# Fitting an antibody to the Toprim domain of RecR

The surface this antibody covers is an acidic helix, a neighbouring strand and the loops around them. It belongs to the Toprim domain of recombination protein RecR from Ureaplasma parvum serovar 3. Nothing here comes from an experiment: structures and outcomes alike are computed.

Target sequence: TKLMIVTTNEDLERIESANIYNGLYHITNGEISLRKNVVIEHTNIKTIKERVLNGSFKEIIIATSYTHDGEVTADYIIRMLEDIKDLQIYRIGFGIP

Starting antibody Fv: VH: QVQLQESGPGLVKPSETLSLTCTVSGFSIIGNGWHWVRQAPGKGLEWLGVIRNGAVTEYNTPFTSRLTISVDTSKNQFSLKLSSVTAADTAVYYCARSLTAYLDHWGQGTLVTVSS VL: EIVLTQSPDFQSVTPKEKVTITCRASQSIDDGLHWYQQKPDQSPKLLIKHASTLLSGIPSRFSGSGSGTDFTLTINSLEAEDAATYYCQQSYDRPYTFGQGTKLEIK

The two are predicted to dock like this:
Amino acid sequence: TKLMIVTTNEDLERIESANIYNGLYHITNGEISLRKNVVIEHTNIKTIKERVLNGSFKEIIIATSYTHDGEVTADYIIRMLEDIKDLQIYRIGFGIP
Amino acid sequence: QVQLQESGPGLVKPSETLSLTCTVSGFSIIGNGWHWVRQAPGKGLEWLGVIRNGAVTEYNTPFTSRLTISVDTSKNQFSLKLSSVTAADTAVYYCARSLTAYLDHWGQGTLVTVSS
Amino acid sequence: EIVLTQSPDFQSVTPKEKVTITCRASQSIDDGLHWYQQKPDQSPKLLIKHASTLLSGIPSRFSGSGSGTDFTLTINSLEAEDAATYYCQQSYDRPYTFGQGTKLEIK
């Protein structure tokens, strides 16, 4: 089914309140950031691959922010998942910074 | 294999609207960023704007009043309309794709001349 | 908006030599800098993303370095096919901007 990757619980709540998505979530609790010294180990990003491999997801929706940090994080996730077959990966940004 | 191909008139009169279409093949237009970039003869590259997820647009500042980027998901195409053109808008126009923030696939480009 | 200034504008180079092109940003852009190659009458081609990550299929003689405001593209041993114009592009903030370009020619 669908897995949506969001940065914070606040983002999850916003999407849920809009009633536009009916699938599961993965909350990263942060974005990779050179400026803020946030490395991958400070986040919940690496567990995404294991979750996808152990689940039956066909679609991954990356909804990190459309800031530099969010784009770096999205790029990392795409690369991490690129060798998983039959997986559709979408990059979706919400228009609110 | 993703391929992008620009199409549209190569000649546009001043004050009219420049209209181009980019046809995307080998990949669905949903879920990526779809950009227009132009290059005036003998000049560098100028980013015009992007449409993401079929709906969310961002335009370079000088173009916010004249530029519209739109998507037709049924045809797997996205389009550029630039109104009120002048000779300064003469350029090769490229469409391009981003997964995130860099442009990893480009069309071949199409020259549009604005001639009075 | 973030201005990218490349140096040099033009360079005539001998094959097999090392070539260095710089890109300086008007403010810190972290690693949000990408390099493109454009050969005559062709579209740009992405070489390096996020300052230093080489794209698949790009020869290993190309490398990138830098963060913050100062970035470098290096061609370790120039080949004739590397004659092109090179552009940096930042994605740190909108609008995305390109450097003015560096044209390399073979002596």

Numbering runs sequentially along each chain, not by an antibody scheme. Each candidate is made from, and compared with, the best design so far, called the reference.

## Candidate 1

Heavy-chain Ala101 rests against target Glu71. Light-chain Asp30 contacts target Leu34 and Arg35, and light-chain Gly32 grazes target His68. Does heavy-chain p.Ala101Asn with light-chain p.Asp30Leu/p.Gly32Thr tighten predicted binding?

Result: No, it is far weaker.

No reliable pose emerges. Enlarging two very small residues may crowd the helix.

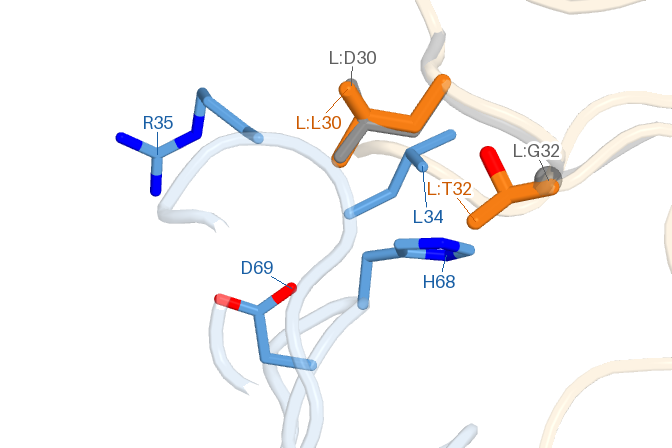
Light-chain p.Asp30Leu/p.Gly32Thr is overlaid on the earlier pose, with old side chains gray, new ones orange, and target Leu34, Arg35, His68 and Asp69 blue. Dashes in these pictures mark polar contacts in a single prediction; the description keeps to bonds found in a majority of the models.

## Candidate 2

Heavy-chain Ile30 has no steady contact, Asn32 brushes target Arg91, and Thr100 nestles against target Glu71, Ala74 and Asp75. Light-chain Asp30 meets target Leu34 and Arg35. Does heavy-chain p.Ile30Tyr/p.Asn32Trp/p.Thr100Asn with light-chain p.Asp30Tyr hurt?

Result: Yes, predicted binding suffers badly.

The antibody cannot be placed confidently. The new aromatic rings may be too bulky.

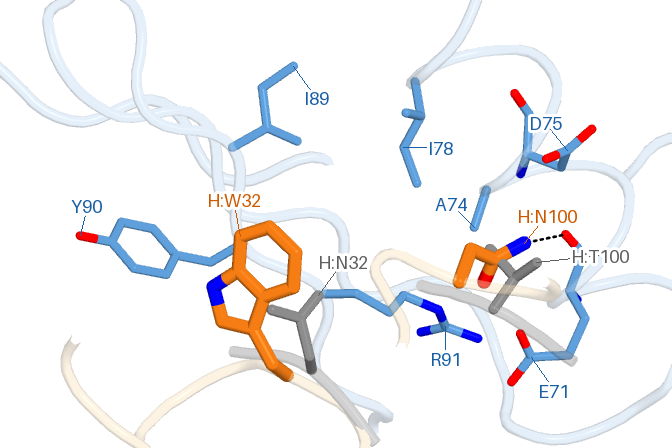
Heavy-chain p.Asn32Trp/p.Thr100Asn appears beside target Glu71, Asp75 and Arg91.

## Candidate 3

Heavy-chain Asn53 hydrogen-bonds to target Tyr66 and touches target Ile92. Heavy-chain Thr100 sits on the helix, and light-chain Tyr92 on target His68. Does heavy-chain p.Asn53Glu/p.Thr100Arg with light-chain p.Tyr92Gln gain or lose affinity?

Result: It loses a great deal of predicted affinity.

The pose is uncertain. Arginine complements the helix's charge, but may not fit threonine's space.

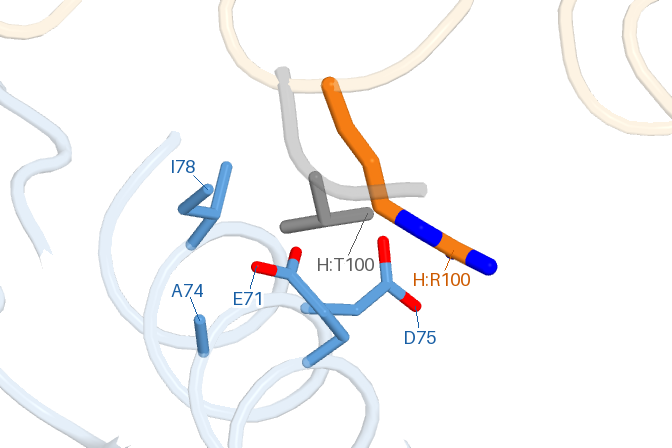
Heavy-chain p.Thr100Arg is shown with target Glu71, Ala74 and Asp75.

## Candidate 4

Heavy-chain Ala55 lacks a steady partner, while Leu99 touches target Ile78. Light-chain Tyr92 and, faintly, Gly32 meet target His68. Does heavy-chain p.Ala55Gly/p.Leu99Ile with light-chain p.Gly32Leu/p.Tyr92Asp undermine the reference?

Result: Yes, modelled binding falls sharply.

There is no dependable pose. Trading a ring for a carboxylate near an acidic helix is one plausible cost.

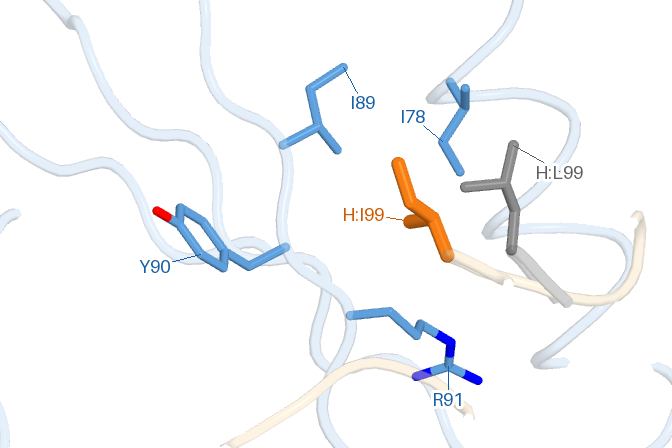
Heavy-chain p.Leu99Ile is drawn with target Ile78, Ile89 and Arg91.

## Candidate 5

Light-chain Arg94 lies against target Tyr66 and hydrogen-bonds to its backbone. Heavy-chain Val56 and light-chain Pro95 make no lasting contact. Is heavy-chain p.Val56Ile with light-chain p.Arg94Lys/p.Pro95Leu predicted to strengthen or weaken binding?

Result: It is predicted to weaken it.

None of the new residues holds the target. In the heavy chain, Thr100 loses target Glu71, while Phe27 and Asn32 gain target Tyr90 and Arg91, respectively. These mixed changes leave the cause unclear.

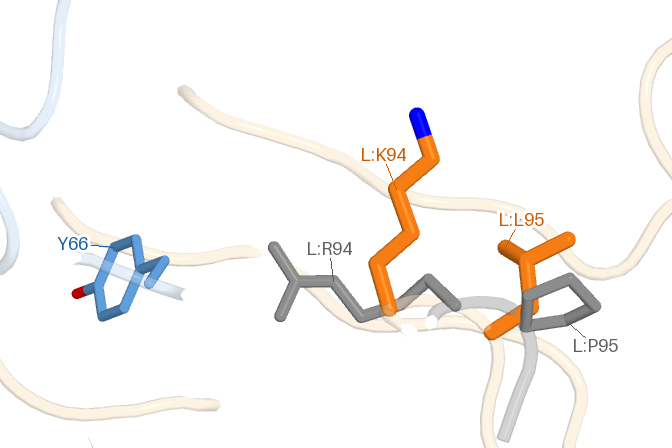
Light-chain p.Arg94Lys/p.Pro95Leu appears with target Tyr66.

## Candidate 6

Heavy-chain Leu99 touches target Ile78. Light-chain Lys49, a framework residue, forms a salt bridge with target Asp75, and light-chain His50 leans on target Val72 and Asp75. Does heavy-chain p.Leu99Lys with light-chain p.Lys49Arg/p.His50Arg bind more tightly?

Result: Yes, predicted binding is tighter, and this becomes the reference.

Lys99 still touches target Ile78, Arg49 keeps the salt bridge despite the nearby positive charge of target Arg79, and Arg50 rests on target Val72. Extra positive charge probably suits the acidic helix, though no single mutation can take the credit.

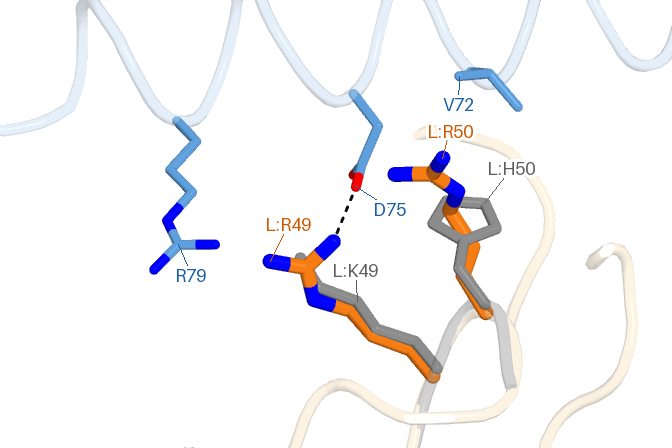
Light-chain p.Lys49Arg/p.His50Arg is shown beside target Val72, Asp75 and Arg79.

## Candidate 7

Heavy-chain Arg52 and light-chain Arg94 contact target Tyr66, and light-chain Asp31 hydrogen-bonds to target His68. Would heavy-chain p.Arg52Val with light-chain p.Asp31Trp/p.Arg94Trp harm binding?

Result: Yes, the predicted harm is large.

No convincing complex appears. Lost hydrogen bonds and tryptophan's bulk could both contribute.

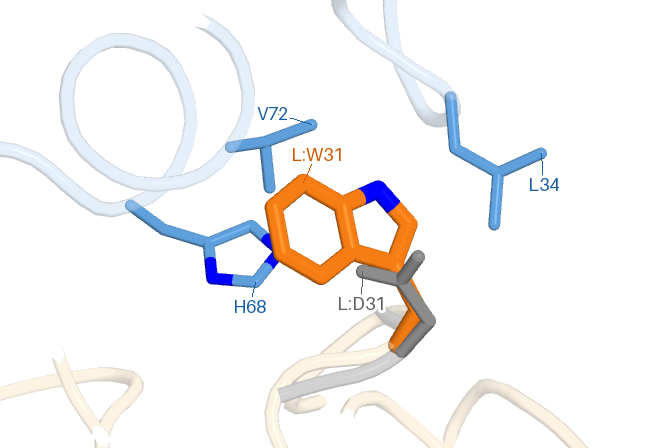
Light-chain p.Asp31Trp is overlaid on the earlier pose near target Leu34, His68 and Val72.

## Candidate 8

Heavy-chain Arg52 lies against target Tyr66. Light-chain Tyr92 contacts target His68, which light-chain Gly32 only skims. Does heavy-chain p.Arg52Leu with light-chain p.Gly32Tyr/p.Tyr92Thr raise or lower affinity?

Result: Computed affinity drops steeply.

The pose is unresolved. Every enlargement of light-chain Gly32 has fared badly, suggesting limited room, although each came with other mutations.

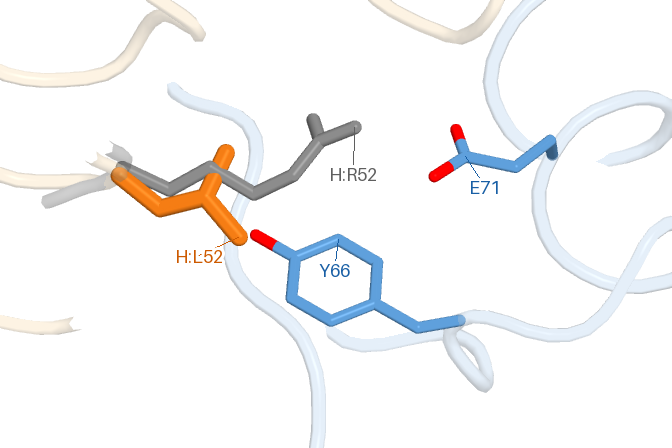
Heavy-chain p.Arg52Leu is overlaid on the earlier pose beside target Tyr66 and Glu71.

## Candidate 9

In the heavy chain, Ile30 now touches target Tyr90, Asn53 engages target Tyr66 and Ile92, and Thr100 sits on the helix. Light-chain Tyr92 meets target His68. Does heavy-chain p.Ile30Leu/p.Asn53Pro/p.Thr100Val with light-chain p.Tyr92Pro erode what the reference does well?

Result: Yes, predicted binding is far worse.

Heavy-chain Leu30 only grazes target Tyr90, Pro53 disengages, and Val100 loses target Ala74. Light-chain Pro92 retains target His68, and light-chain Arg50 gains a salt bridge to target Asp75. The heavy-chain losses seem to outweigh that gain.

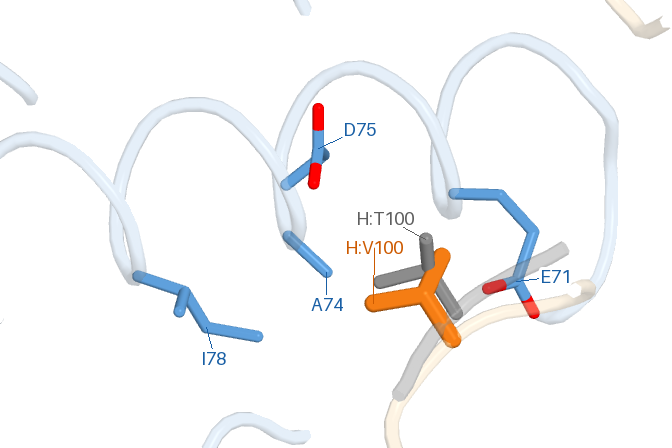
Heavy-chain p.Thr100Val appears with target Glu71, Ala74 and Asp75.

## Candidate 10

Heavy-chain Ser28 and Gly33 have no steady contacts. Light-chain Asp30 touches target Leu34, close to the like charge of target Asp69. Does heavy-chain p.Ser28Pro/p.Gly33Asn with light-chain p.Asp30Glu strengthen or weaken binding?

Result: It is predicted to strengthen it, and these mutations carry forward.

Light-chain Glu30 keeps the same neighbours, while heavy-chain Pro28 and Asn33 brush target Tyr90 and Tyr66, respectively. Heavy-chain Lys99 gains packing against target Arg91 and a hydrogen bond to the backbone of target Ile89. Light-chain Arg49 now leans on target Arg79, though heavy-chain Ile30 loses its packing with target Tyr90. The benefit may be indirect, through loops settling differently.

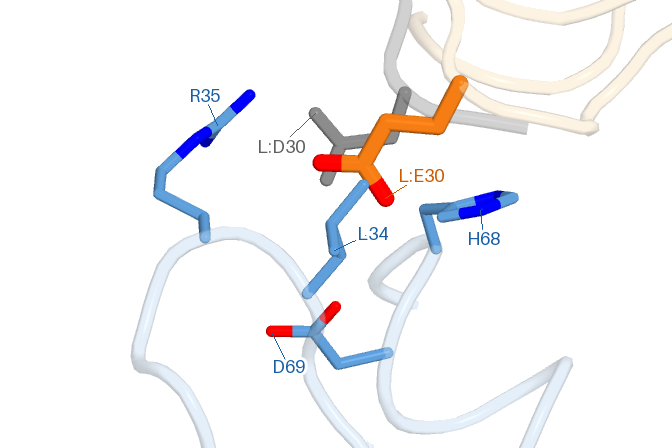
Light-chain p.Asp30Glu is drawn with target Leu34, His68 and Asp69.

## Candidate 11

Heavy-chain Lys99 contacts target Ile78, Ile89 and Arg91. Light-chain Arg49 engages target Asp75 and Arg79, and light-chain Arg94 bonds to the backbone of target Tyr66. Does heavy-chain p.Lys99Ser with light-chain p.Arg49Lys/p.Arg94His bind more tightly?

Result: No, far less tightly in the prediction.

Ser99 makes only glancing contacts, His94 has no steady partner, and Lys49 keeps the salt bridge but stops packing against target Arg79. Serine is probably too short to span helix and strand.

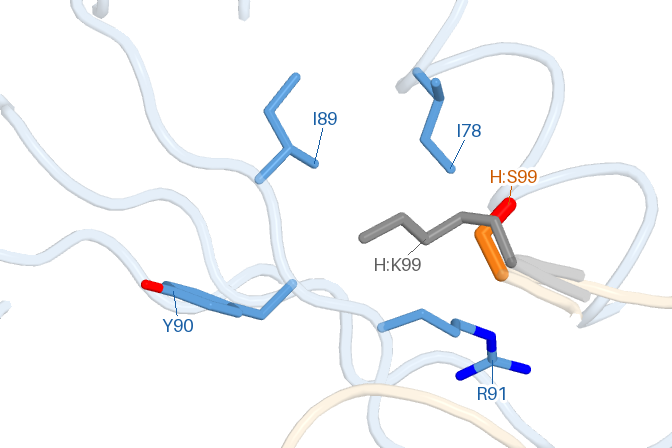
Heavy-chain p.Lys99Ser is shown with target Ile78, Ile89 and Arg91.

## Candidate 12

Heavy-chain Ala101 touches target Glu71, heavy-chain Tyr102 hydrogen-bonds to target Asp75 and Arg79, and light-chain Tyr92 meets target His68. Does heavy-chain p.Ala101Arg/p.Tyr102Gly with light-chain p.Tyr92Arg hurt?

Result: Yes, modelled binding suffers severely.

No trustworthy pose remains. Added positive charge apparently cannot make up for the tyrosines, and arginine may crowd position 101.

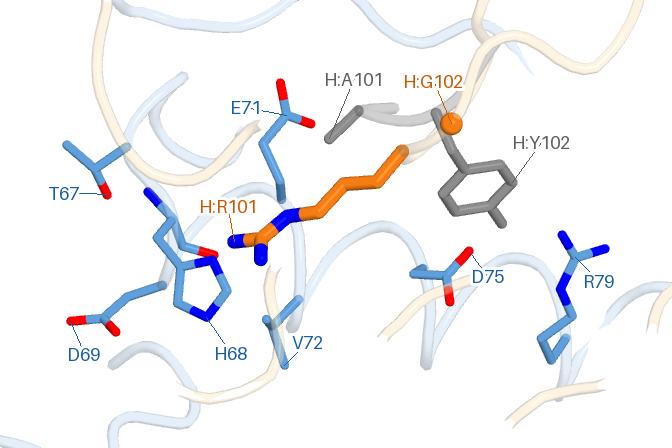
Heavy-chain p.Ala101Arg/p.Tyr102Gly is overlaid on the earlier pose near target Glu71, Asp75 and Arg79.

## Candidate 13

Heavy-chain Ala55 has no steady contact, while Lys99 spans helix and strand. Light-chain Glu30 and Tyr92 touch target Leu34 and His68, respectively. Does heavy-chain p.Ala55Gly/p.Lys99Ile with light-chain p.Glu30Asp/p.Tyr92Glu gain or lose affinity?

Result: It loses heavily in predicted affinity.

Placement is uncertain. Removing a positive charge and adding a negative one likely suits this acidic surface poorly.

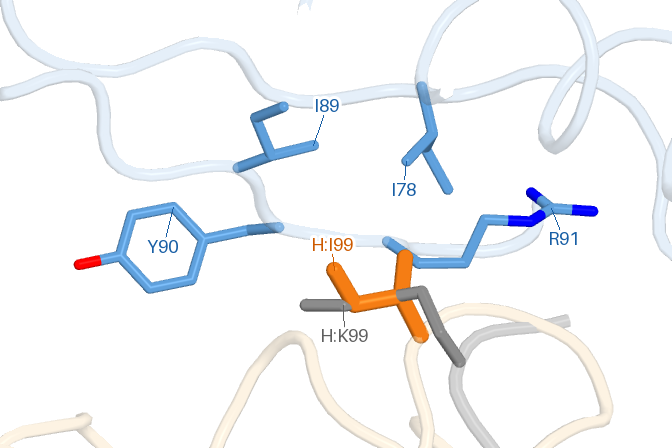
Heavy-chain p.Lys99Ile appears beside target Ile78, Ile89 and Arg91.

## Candidate 14

Heavy-chain Gly54 and Ala55 and light-chain Thr53 lack steady contacts. Light-chain Arg94 bonds to the backbone of target Tyr66. Does heavy-chain p.Gly54Leu/p.Ala55Gly with light-chain p.Thr53Ile/p.Arg94Ser undermine the reference?

Result: No, predicted binding improves, and this becomes the reference.

Heavy-chain Leu54 settles against target Ile92 and Phe94, while the other new residues make no steady contact. Heavy-chain Asn53 gains a hydrogen bond to the backbone of target Arg91, and light-chain Glu30 reaches target His68. Covering the hydrophobic patch is a likely benefit, though it is not tested alone. The Arg94 bond appears dispensable here.

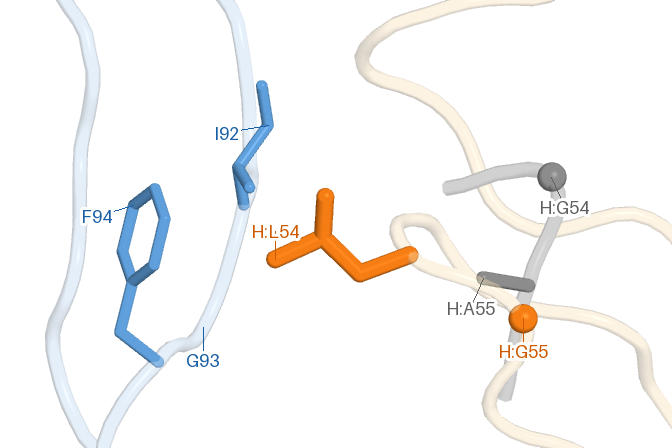
Heavy-chain p.Gly54Leu/p.Ala55Gly is shown near target Ile92, Gly93 and Phe94, with the old binder overlaid on the new pose.

## Candidate 15

In the heavy chain, Ile30 grazes target Tyr90 and Ile92, Asn53 engages target Arg91 and Ile92, and Lys99 spans helix and strand. Does heavy-chain p.Ile30Leu/p.Asn53Ile/p.Lys99Ser strengthen or weaken binding?

Result: It is predicted to weaken it greatly.

The pose shifts. Leu30 skims target Ile20, Ile53 meets target Ile92 and Phe94, and Ser99 contacts target Arg91 and Gly93. Despite other new contacts, heavy-chain Gly31 loses its backbone bond with target Arg91, and heavy-chain Arg52 its salt bridge with target Glu71. The replaced polar side chains may have kept the antibody aligned.

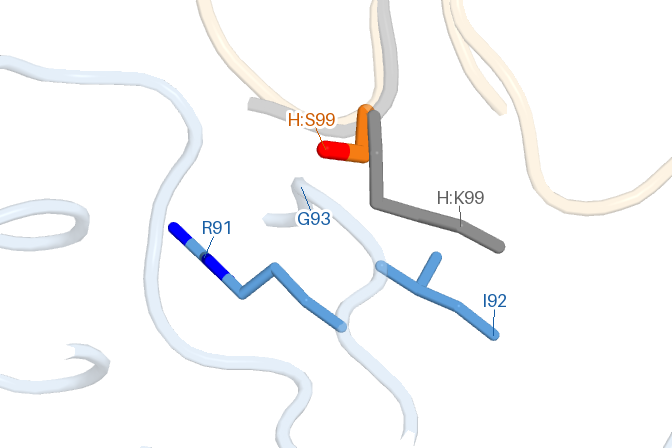
Heavy-chain p.Lys99Ser is shown near target Arg91, Ile92 and Gly93, with the old binder overlaid on the new pose.

## What this target wants

Candidate 14 is the best overall, with predicted binding far better than the start and a confidently modelled interface.

Final sequence: VH: QVQLQESGPGLVKPSETLSLTCTVSGFPIIGNNWHWVRQAPGKGLEWLGVIRNLGVTEYNTPFTSRLTISVDTSKNQFSLKLSSVTAADTAVYYCARSKTAYLDHWGQGTLVTVSS VL: EIVLTQSPDFQSVTPKEKVTITCRASQSIEDGLHWYQQKPDQSPKLLIRRASILLSGIPSRFSGSGSGTDFTLTINSLEAEDAATYYCQQSYDSPYTFGQGTKLEIK

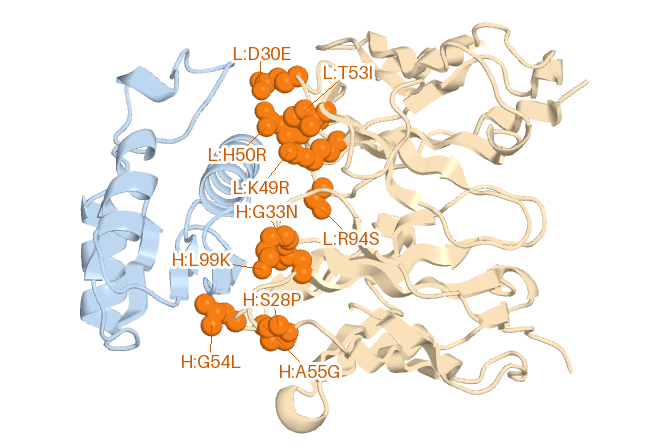
The whole final complex shows the target in pale blue, the binder in pale orange, and side chains that differ from the start as orange spheres.

Along the helix, the predictions favor well-placed positive charge: heavy-chain Arg52 pairs with target Glu71, and light-chain Arg49 and Arg50 with target Asp75. Compact heavy-chain Thr100 and Ala101 fit against this helix, while heavy-chain Tyr102 hydrogen-bonds to target Asp75 and Arg79.

Along the strand, they favor hydrogen bonds to the target backbone from heavy-chain Gly31, Asn53 and the long Lys99, with hydrophobic heavy-chain Leu54 over target Ile92 and Phe94. Around target His68, they favor light-chain Tyr92 and Glu30 for packing and Asp31 for hydrogen bonding.

They argue against enlarging light-chain Gly32 or heavy-chain Ala101, shortening heavy-chain Lys99, and replacing heavy-chain Asn53 or light-chain Tyr92. Because every candidate combines mutations, each of these preferences remains an inference.